The target is a transferrin-binding protein B C-lobe/N-lobe beta barrel domain-containing protein from Balneolaceae.

Target sequence: MPSSFFAQQSQEAQTLKGRIVAQVSQEDMKIIDVGDVSGHSVMLLRAKGLAFLENGEVAEVTATEIIDDINGNATYWGYEILTFEDGSTVANKFEGNSTTSRDGKFVDFEGTFTYTQGTGRFAGIEGSGTHEGRNYASSGAGFYVNFEGTFTLSSN

Starting nanobody, numbered sequentially along the chain: EVQLVESGGGLVQPGGSLRLSCAASGRISIVNYYGWFRQAPGKGRELVASINTYNGETYYPDSVEGRFTISRDNAKRMVYLQMNSLRAEDTAVYYCAALVGSGMGGGWLYWGQGTQVTVSS

Here is the predicted structure of the unmutated complex.
Amino acid sequence: MPSSFFAQQSQEAQTLKGRIVAQVSQEDMKIIDVGDVSGHSVMLLRAKGLAFLENGEVAEVTATEIIDDINGNATYWGYEILTFEDGSTVANKFEGNSTTSRDGKFVDFEGTFTYTQGTGRFAGIEGSGTHEGRNYASSGAGFYVNFEGTFTLSSN
Amino acid sequence: EVQLVESGGGLVQPGGSLRLSCAASGRISIVNYYGWFRQAPGKGRELVASINTYNGETYYPDSVEGRFTISRDNAKRMVYLQMNSLRAEDTAVYYCAALVGSGMGGGWLYWGQGTQVTVSS
Repeated sequence: MPSSFFAQQSQEAQTLKGRIVAQVSQEDMKIIDVGDVSGHSVMLLRAKGLAFLENGEVAEVTATEIIDDINGNATYWGYEILTFEDGSTVANKFEGNSTTSRDGKFVDFEGTFTYTQGTGRFAGIEGSGTHEGRNYASSGAGFYVNFEGTFTLSSN
Repeated sequence: EVQLVESGGGLVQPGGSLRLSCAASGRISIVNYYGWFRQAPGKGRELVASINTYNGETYYPDSVEGRFTISRDNAKRMVYLQMNSLRAEDTAVYYCAALVGSGMGGGWLYWGQGTQVTVSS
């Protein structure tokens, strides 16, 4: 009886969907001029915030990101970790593109991610998703990210 | 790091003109935009002009368009704000700022100390 119930659950597709609200840690930010063309820099940064899931859960978020910027238009990649209240974690590798608005008020971004690691109830996570968001650059209020990931939990 | 130092504020009568200056130094090669912000007592900071360092494109909100002009002198590393037809509601502390980066980390990260502009009859 118990073994047949567990075998079915590990193969079903599941969804994590929600919105992150976060801010960058200015203390951890590094910006280095590349020097090949005008306005080309590489940034390394950390961000922290909360993820509000559609199922009502809240997770803590940390991100480590590298941004390859040319005059306010960039490609980026990085790693993000969600930590749930039960101590379970899920990590992803993300990448995407961003564009600074003509007035410099906003930076809009979009991209994809792949789950790389899970612990607790997310052990064995495999899957991917998409994201999009906006950095409120002129006010310094922070940024939001809307995301949706689809995953399975691999097990024997 | 980028350093910005404003000057040129003062007292002026309505309808008058004033020119603000901003000296930029340090790693200015990473600056994507320069901008002027203002902050009146009890209000948030408001962007009133910006200039793209790559193509020179400028932006002004409706409240100042046609009255304010941002410009640069790259050789002198200076940013200017020409303010004409000044009104009482233009009274504020004016800040020069620099936008660097993009993505989640892009922002107006470098600020001057501010210069007071007072428009009174």

Every structure and effect on binding here is a model's prediction, presumably reasonable but not measured.

The first step makes G103N in CDR3 and Y110I just beyond it. I'd call the pair a heavy loser for predicted binding. In the starting design, the backbone of binder G103 hydrogen-bonds to target S98 and N135, while Y110 only grazes target I31. The variant cannot be placed on the target with confidence, so there are no new contacts to read. A backbone held this close to the barrel may leave no room for a side chain, but either edit could be responsible.

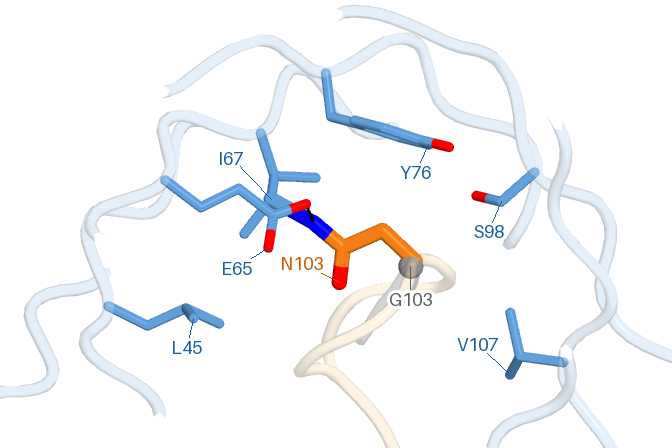
G103N near target E65, I67 and S98, with the old side chain in gray, the new one in orange and target residues in blue. These views use one predicted model apiece and draw its polar contacts as dashes; the discussion ignores those that don't recur across predictions.

The next step pairs I30V and Y33P in CDR1. With the incumbent as the baseline, they lower predicted affinity. Valine, shorter than isoleucine, still rests on target I31 and D33 but no longer reaches S41. Binder Y33 lies against target T100 and R102 and hydrogen-bonds to the backbone of S101 and R102, whereas proline makes no lasting contact. The bonds from binder N32 to target D69 and from binder S50 to target D103 also go. Losing the ring is a plausible cause, though it is not tested alone here.

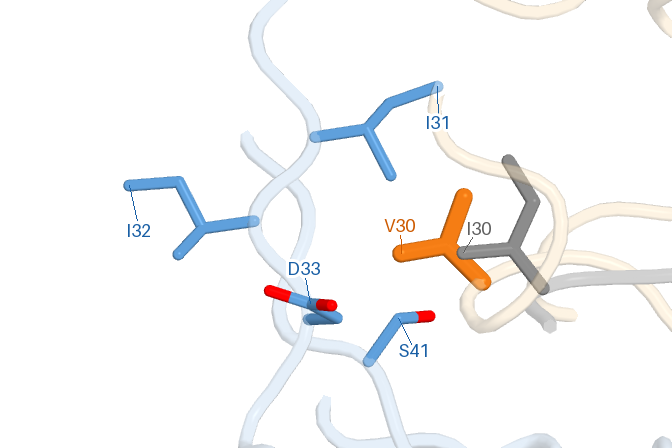
I30V with target I31, I32, D33 and S41.

Against the incumbent, the CDR2 variant E57Y wins on predicted affinity. Both the glutamate and the tyrosine pack against target R102, in a loop. An aromatic ring offers arginine a broad face to lie on, which may explain the gain. The contacts themselves do not, since nothing new appears and binder V100 slips off target I31. E57Y is carried forward.

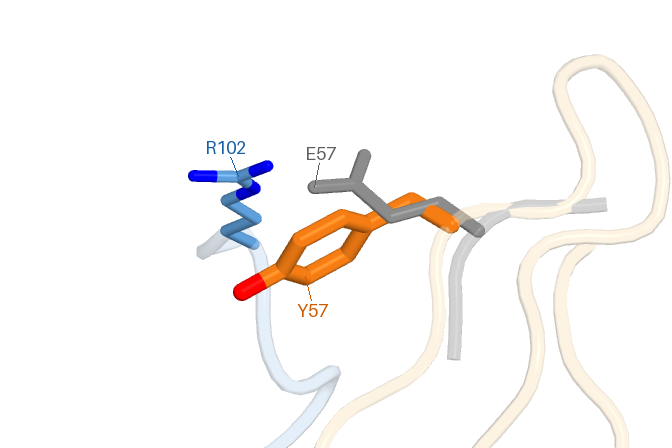
E57Y beside target R102.

S29M in CDR1 comes with G105A in CDR3, and by the model's reckoning this variant is a weaker binder than the incumbent. Binder S29 hydrogen-bonds to target D33 and pairs backbones with target G39, and methionine keeps neither bond. Alanine turns the light contacts of binder G105 into packing on target V24 and L45 and adds a backbone bond to E65. However, binder G103 loses its bond to target N135, and binder L109 leaves target M29. The added packing may not repay these losses, and the two edits' shares are unknown.

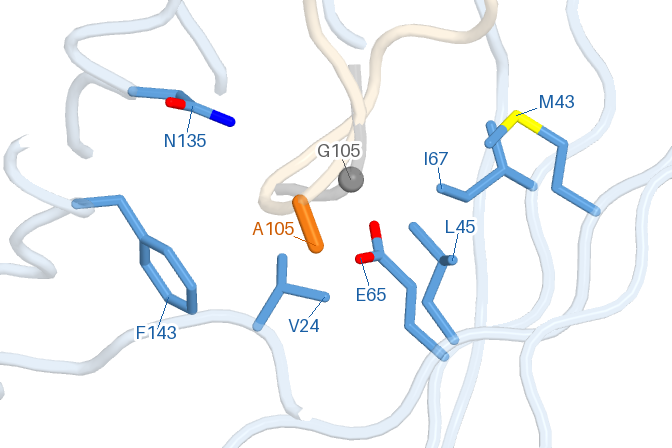
G105A among target V24, L45, E65 and N135.

Predicted binding after Y33F in CDR1 and G101D in CDR3 is much weaker. Without the hydroxyl, binder residue 33 loses its bonds to the target loop backbone and packs only on T100. Binder G101 merely brushes the barrel, but aspartate presses on target M43 and D69, putting two negative charges close together. The bond from binder G103 to target N135 also breaks. Repulsion is a natural suspect, although this step cannot separate it from the lost hydroxyl.

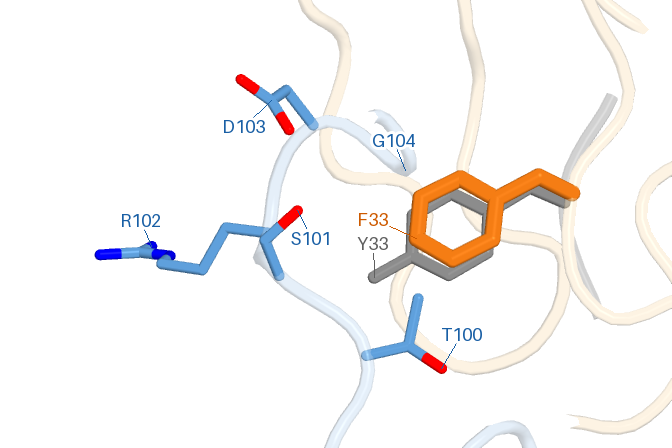
Y33F with target T100, S101, R102, D103 and G104.

I'd call G106V, also in CDR3, a clear loser by a wide margin for predicted binding. The glycine backbone hydrogen-bonds to target N135. Valine packs on target M43 instead, and the bond from binder G103 to N135 disappears too. A branched side chain probably prevents the backbone shape that lets this loop grip N135, and the extra hydrophobic contact seems a poor exchange.

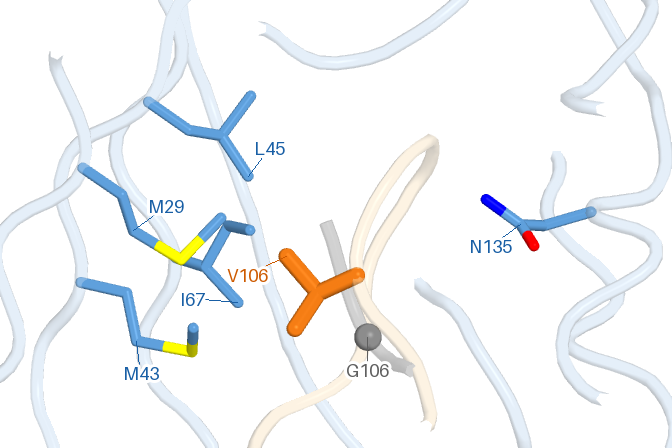
G106V near target M43, L45 and N135.

With the incumbent as the baseline, M104P keeps predicted affinity about level. This CDR3 residue sits against target E65, F109 and F143 on the barrel strands, with its backbone bonded to target N135. Proline preserves all of this, so methionine's length and flexibility appear dispensable. The incumbent keeps M104.

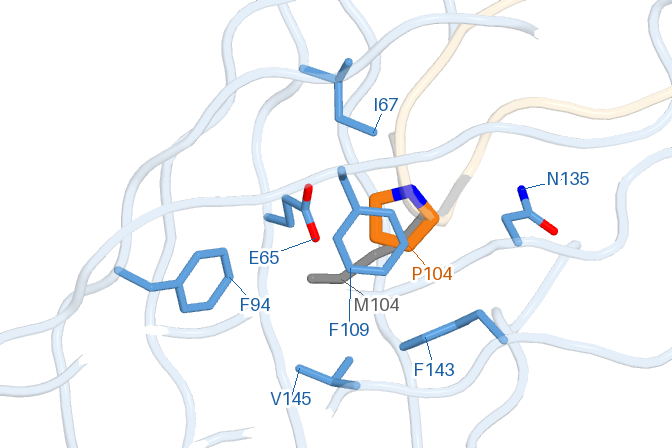
M104P with target E65, F109, N135 and F143.

Against the incumbent, M104R comes out ahead on predicted affinity. Arginine retains methionine's packing and the backbone bond to target N135, extends to target F94, and forms a salt bridge with target E65. The site combines aromatic rings with an acid, so a long aliphatic stem ending in a positive charge plausibly satisfies both, as methionine and proline cannot. M104R joins E57Y in the incumbent.

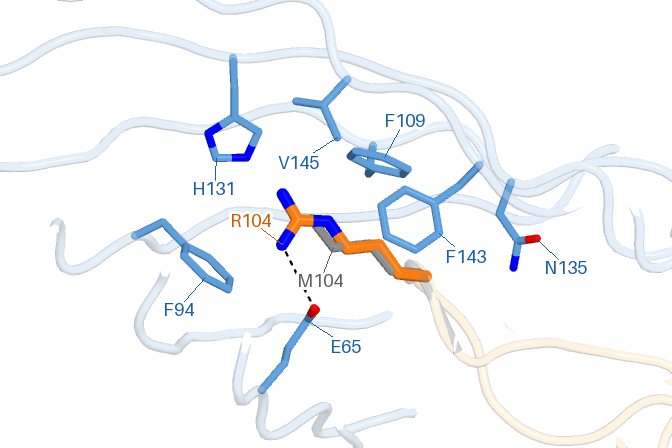
M104R with target E65, F94, F109 and F143.

Y33F returns, now with S102G in CDR3, and by the model's reckoning the variant is a stronger binder than the incumbent. Phenylalanine gives up the hydroxyl's bonds but lies along target T100, R102, D103 and G104. Glycine gives up binder S102's bonds to target G72 and S98 and its packing on D69 and G72, leaving only light contact. Binder I30 gains packing on target I31, and binder L99 on target T100.

Removing small polar groups may let the loops settle more snugly, but neither edit can claim the gain alone. Since Y33F is tolerated here, G101D becomes the likelier cause of the earlier drop. Both Y33F and S102G are carried forward.

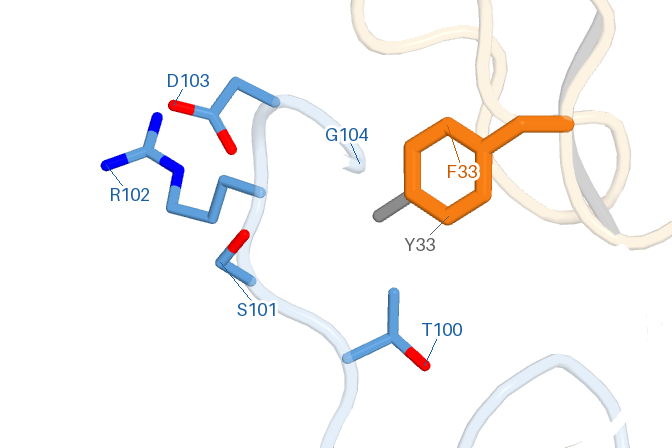
Y33F alongside target T100, R102, D103 and G104.

Predicted binding after R27V in CDR1 and W108Y in CDR3 is about the same. Valine drops the bond from binder R27 to the backbone of target I31. Tyrosine reproduces tryptophan's bond to the backbone of target G104 and its packing on G104, A137 and S138. Elsewhere, binder R104 gains a salt bridge to target E80, while binder S29 and Y59 lose their bonds to target G39 and K105. Both edited positions seem tolerant, unless the effects cancel. Neither edit is kept.

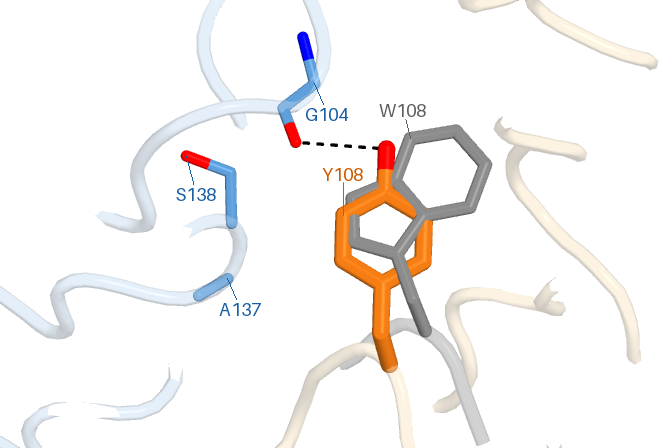
W108Y with target G104, A137 and S138.

I'd call V100T in CDR3 a loser for predicted binding. Valine packs on target I31, while threonine only skims I31 and M43. The bonds from binder N32 to target G72 and from binder G103 to target N135 are also lost. The two side chains have nearly the same shape, so the likely problem is a hydroxyl facing a nonpolar patch.

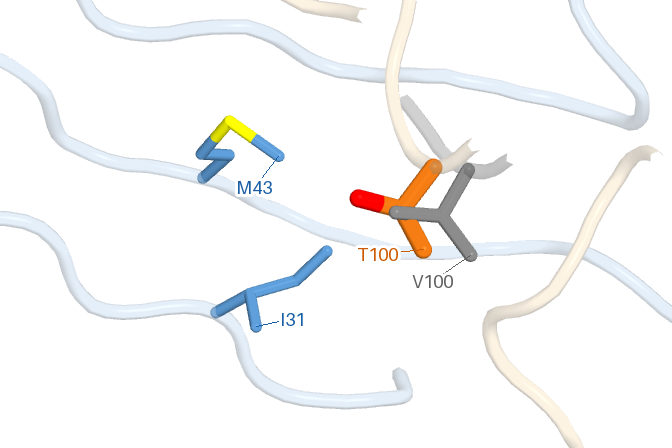
V100T near target I31 and M43.

With the incumbent as the baseline, the CDR3 pair G101F and G102K sharply lowers predicted affinity. Both glycines touch the barrel only lightly. Phenylalanine packs on target T100, F106 and V107, and lysine packs on M43 and I67, hydrogen-bonds to S41 and forms a salt bridge with D69. These look attractive, but binder S29 loses target G39, and binder I30 loses target D33 and S41. The added bulk probably displaces CDR1, though which edit matters more is unresolved.

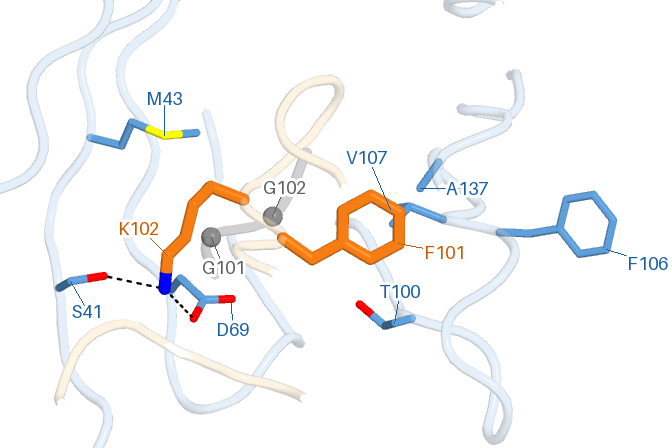
G101F and G102K among target S41, M43, D69, T100 and V107.

Against the incumbent, the CDR2 variant S50K loses badly on predicted affinity. Serine hydrogen-bonds to the backbone of target D103, and the much longer lysine bonds to the backbone of S101 and R102 instead. Contacts shift well beyond the edit: binder F33 now meets target N71, binder Y54 meets target S38, and binder I30 leaves target S41. This suggests that lysine does not fit against the target loop and pushes the nanobody into a different seating.

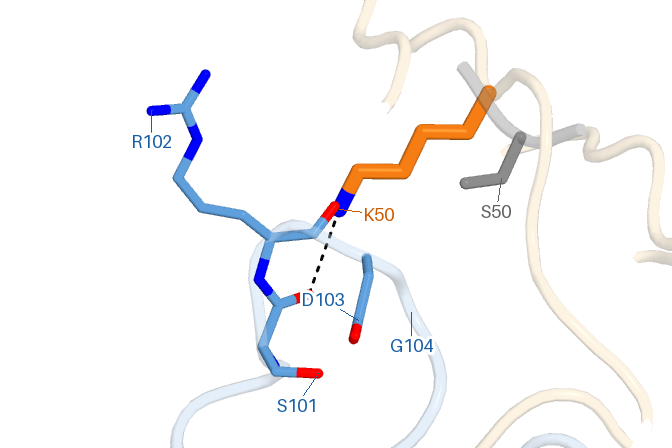
S50K with target S101, R102, D103 and G104.

By the model's reckoning, F33T in CDR1 gives a far weaker binder than the incumbent. Phenylalanine covers the target from T100 to G104, while threonine finds no stable partner. Binder N32 also lets go of target G72, and binder S50 loses its bond to target D103. With the proline variant, this points to a need for a large ring that reaches the loop and perhaps steadies the neighboring contacts.

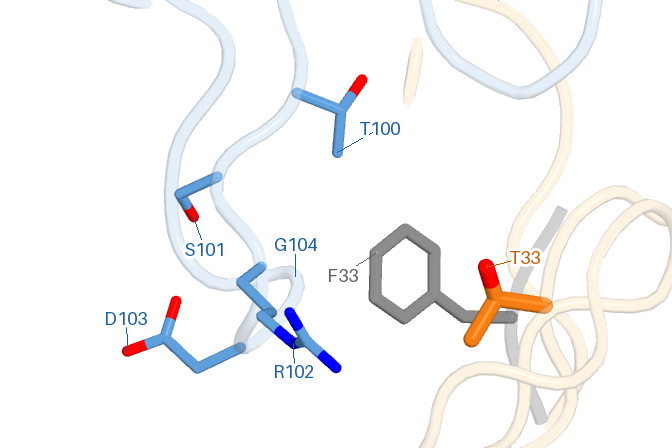
F33T beside target T100, R102, D103 and G104.

Predicted binding after N32Q, next door in CDR1, is much weaker. Glutamine keeps asparagine's bonds to target D69 and the G72 backbone and its packing on N71, losing only the packing on G72. That hardly explains so large a drop. Farther away, binder S29, V100 and G103 lose their contacts with target G39, I31 and N135, respectively. The longer side chain may keep its bonds only by shifting the loops around it.

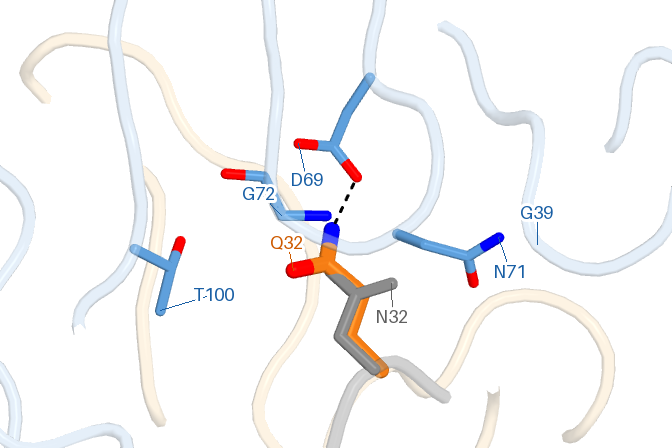
N32Q with target D69, N71 and G72.

I'd call R104I in CDR3 a major loser for predicted binding. Isoleucine keeps the backbone bonds to target E65 and N135 and the packing on E65, F94, F109 and F143, and it adds Y76. The salt bridge with E65 is gone, as is the bond from binder G103 to target N135. Arginine is favored over the uncharged methionine too, with proline level with methionine, so the charge probably matters more than extra hydrophobic packing.

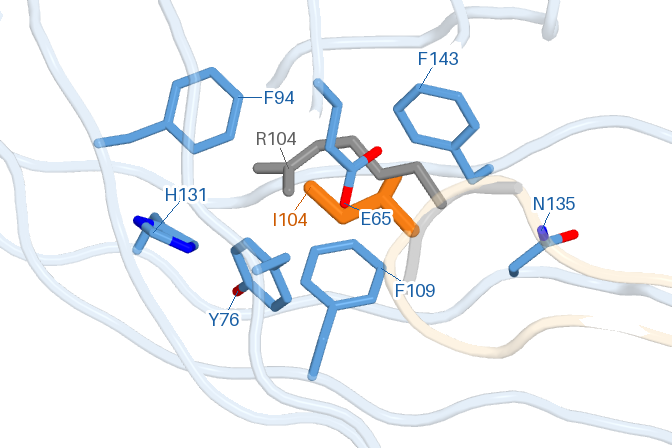
R104I among target E65, Y76, F94, F109 and F143.

The best design overall carries Y33F, E57Y, S102G and M104R. It is predicted to bind far better than the start, with a confidently modelled interface.

Final sequence: EVQLVESGGGLVQPGGSLRLSCAASGRISIVNFYGWFRQAPGKGRELVASINTYNGYTYYPDSVEGRFTISRDNAKRMVYLQMNSLRAEDTAVYYCAALVGGGRGGGWLYWGQGTQVTVSS

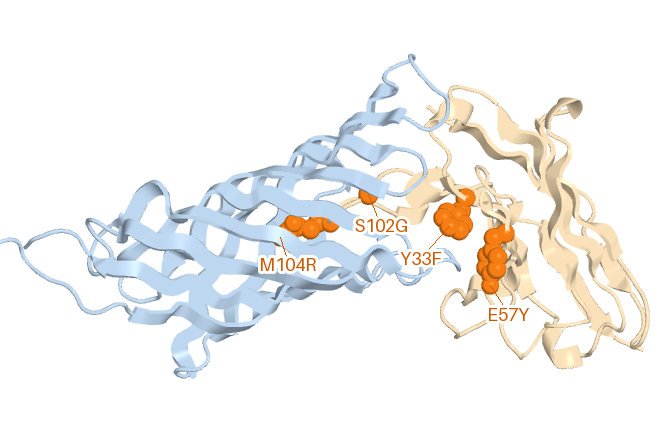
The final complex, with the target in pale blue, the binder in pale orange and side chains that differ from the start as orange spheres.

The predictions favor a CDR3 that lies close against the barrel strands. Binder position 104 does best as arginine, pairing with target E65 among F94, F109 and F143. Glycines at binder 103 and 106 hold target N135 through their backbones, and every variant seen to lose the G103 bond to N135 is predicted to bind worse. Glycine is also the best-supported choice at binder 101, 102 and 105, although the evidence there comes from paired edits. Binder 100 prefers nonpolar valine against target I31.

Around the target loop from S101 to K105, the predictions favor phenylalanine or tyrosine at binder 33, tyrosine at 57 and a small serine at 50, with an aromatic at 108 that may be tryptophan or tyrosine. Binder 32 favors asparagine beside target D69 and G72, and S29 and I30 are best retained. The predictions argue against an acid next to target D69, bulk in the glycine-rich stretch of CDR3, and longer side chains at binder 32 or 50, even when these offer new contacts of their own.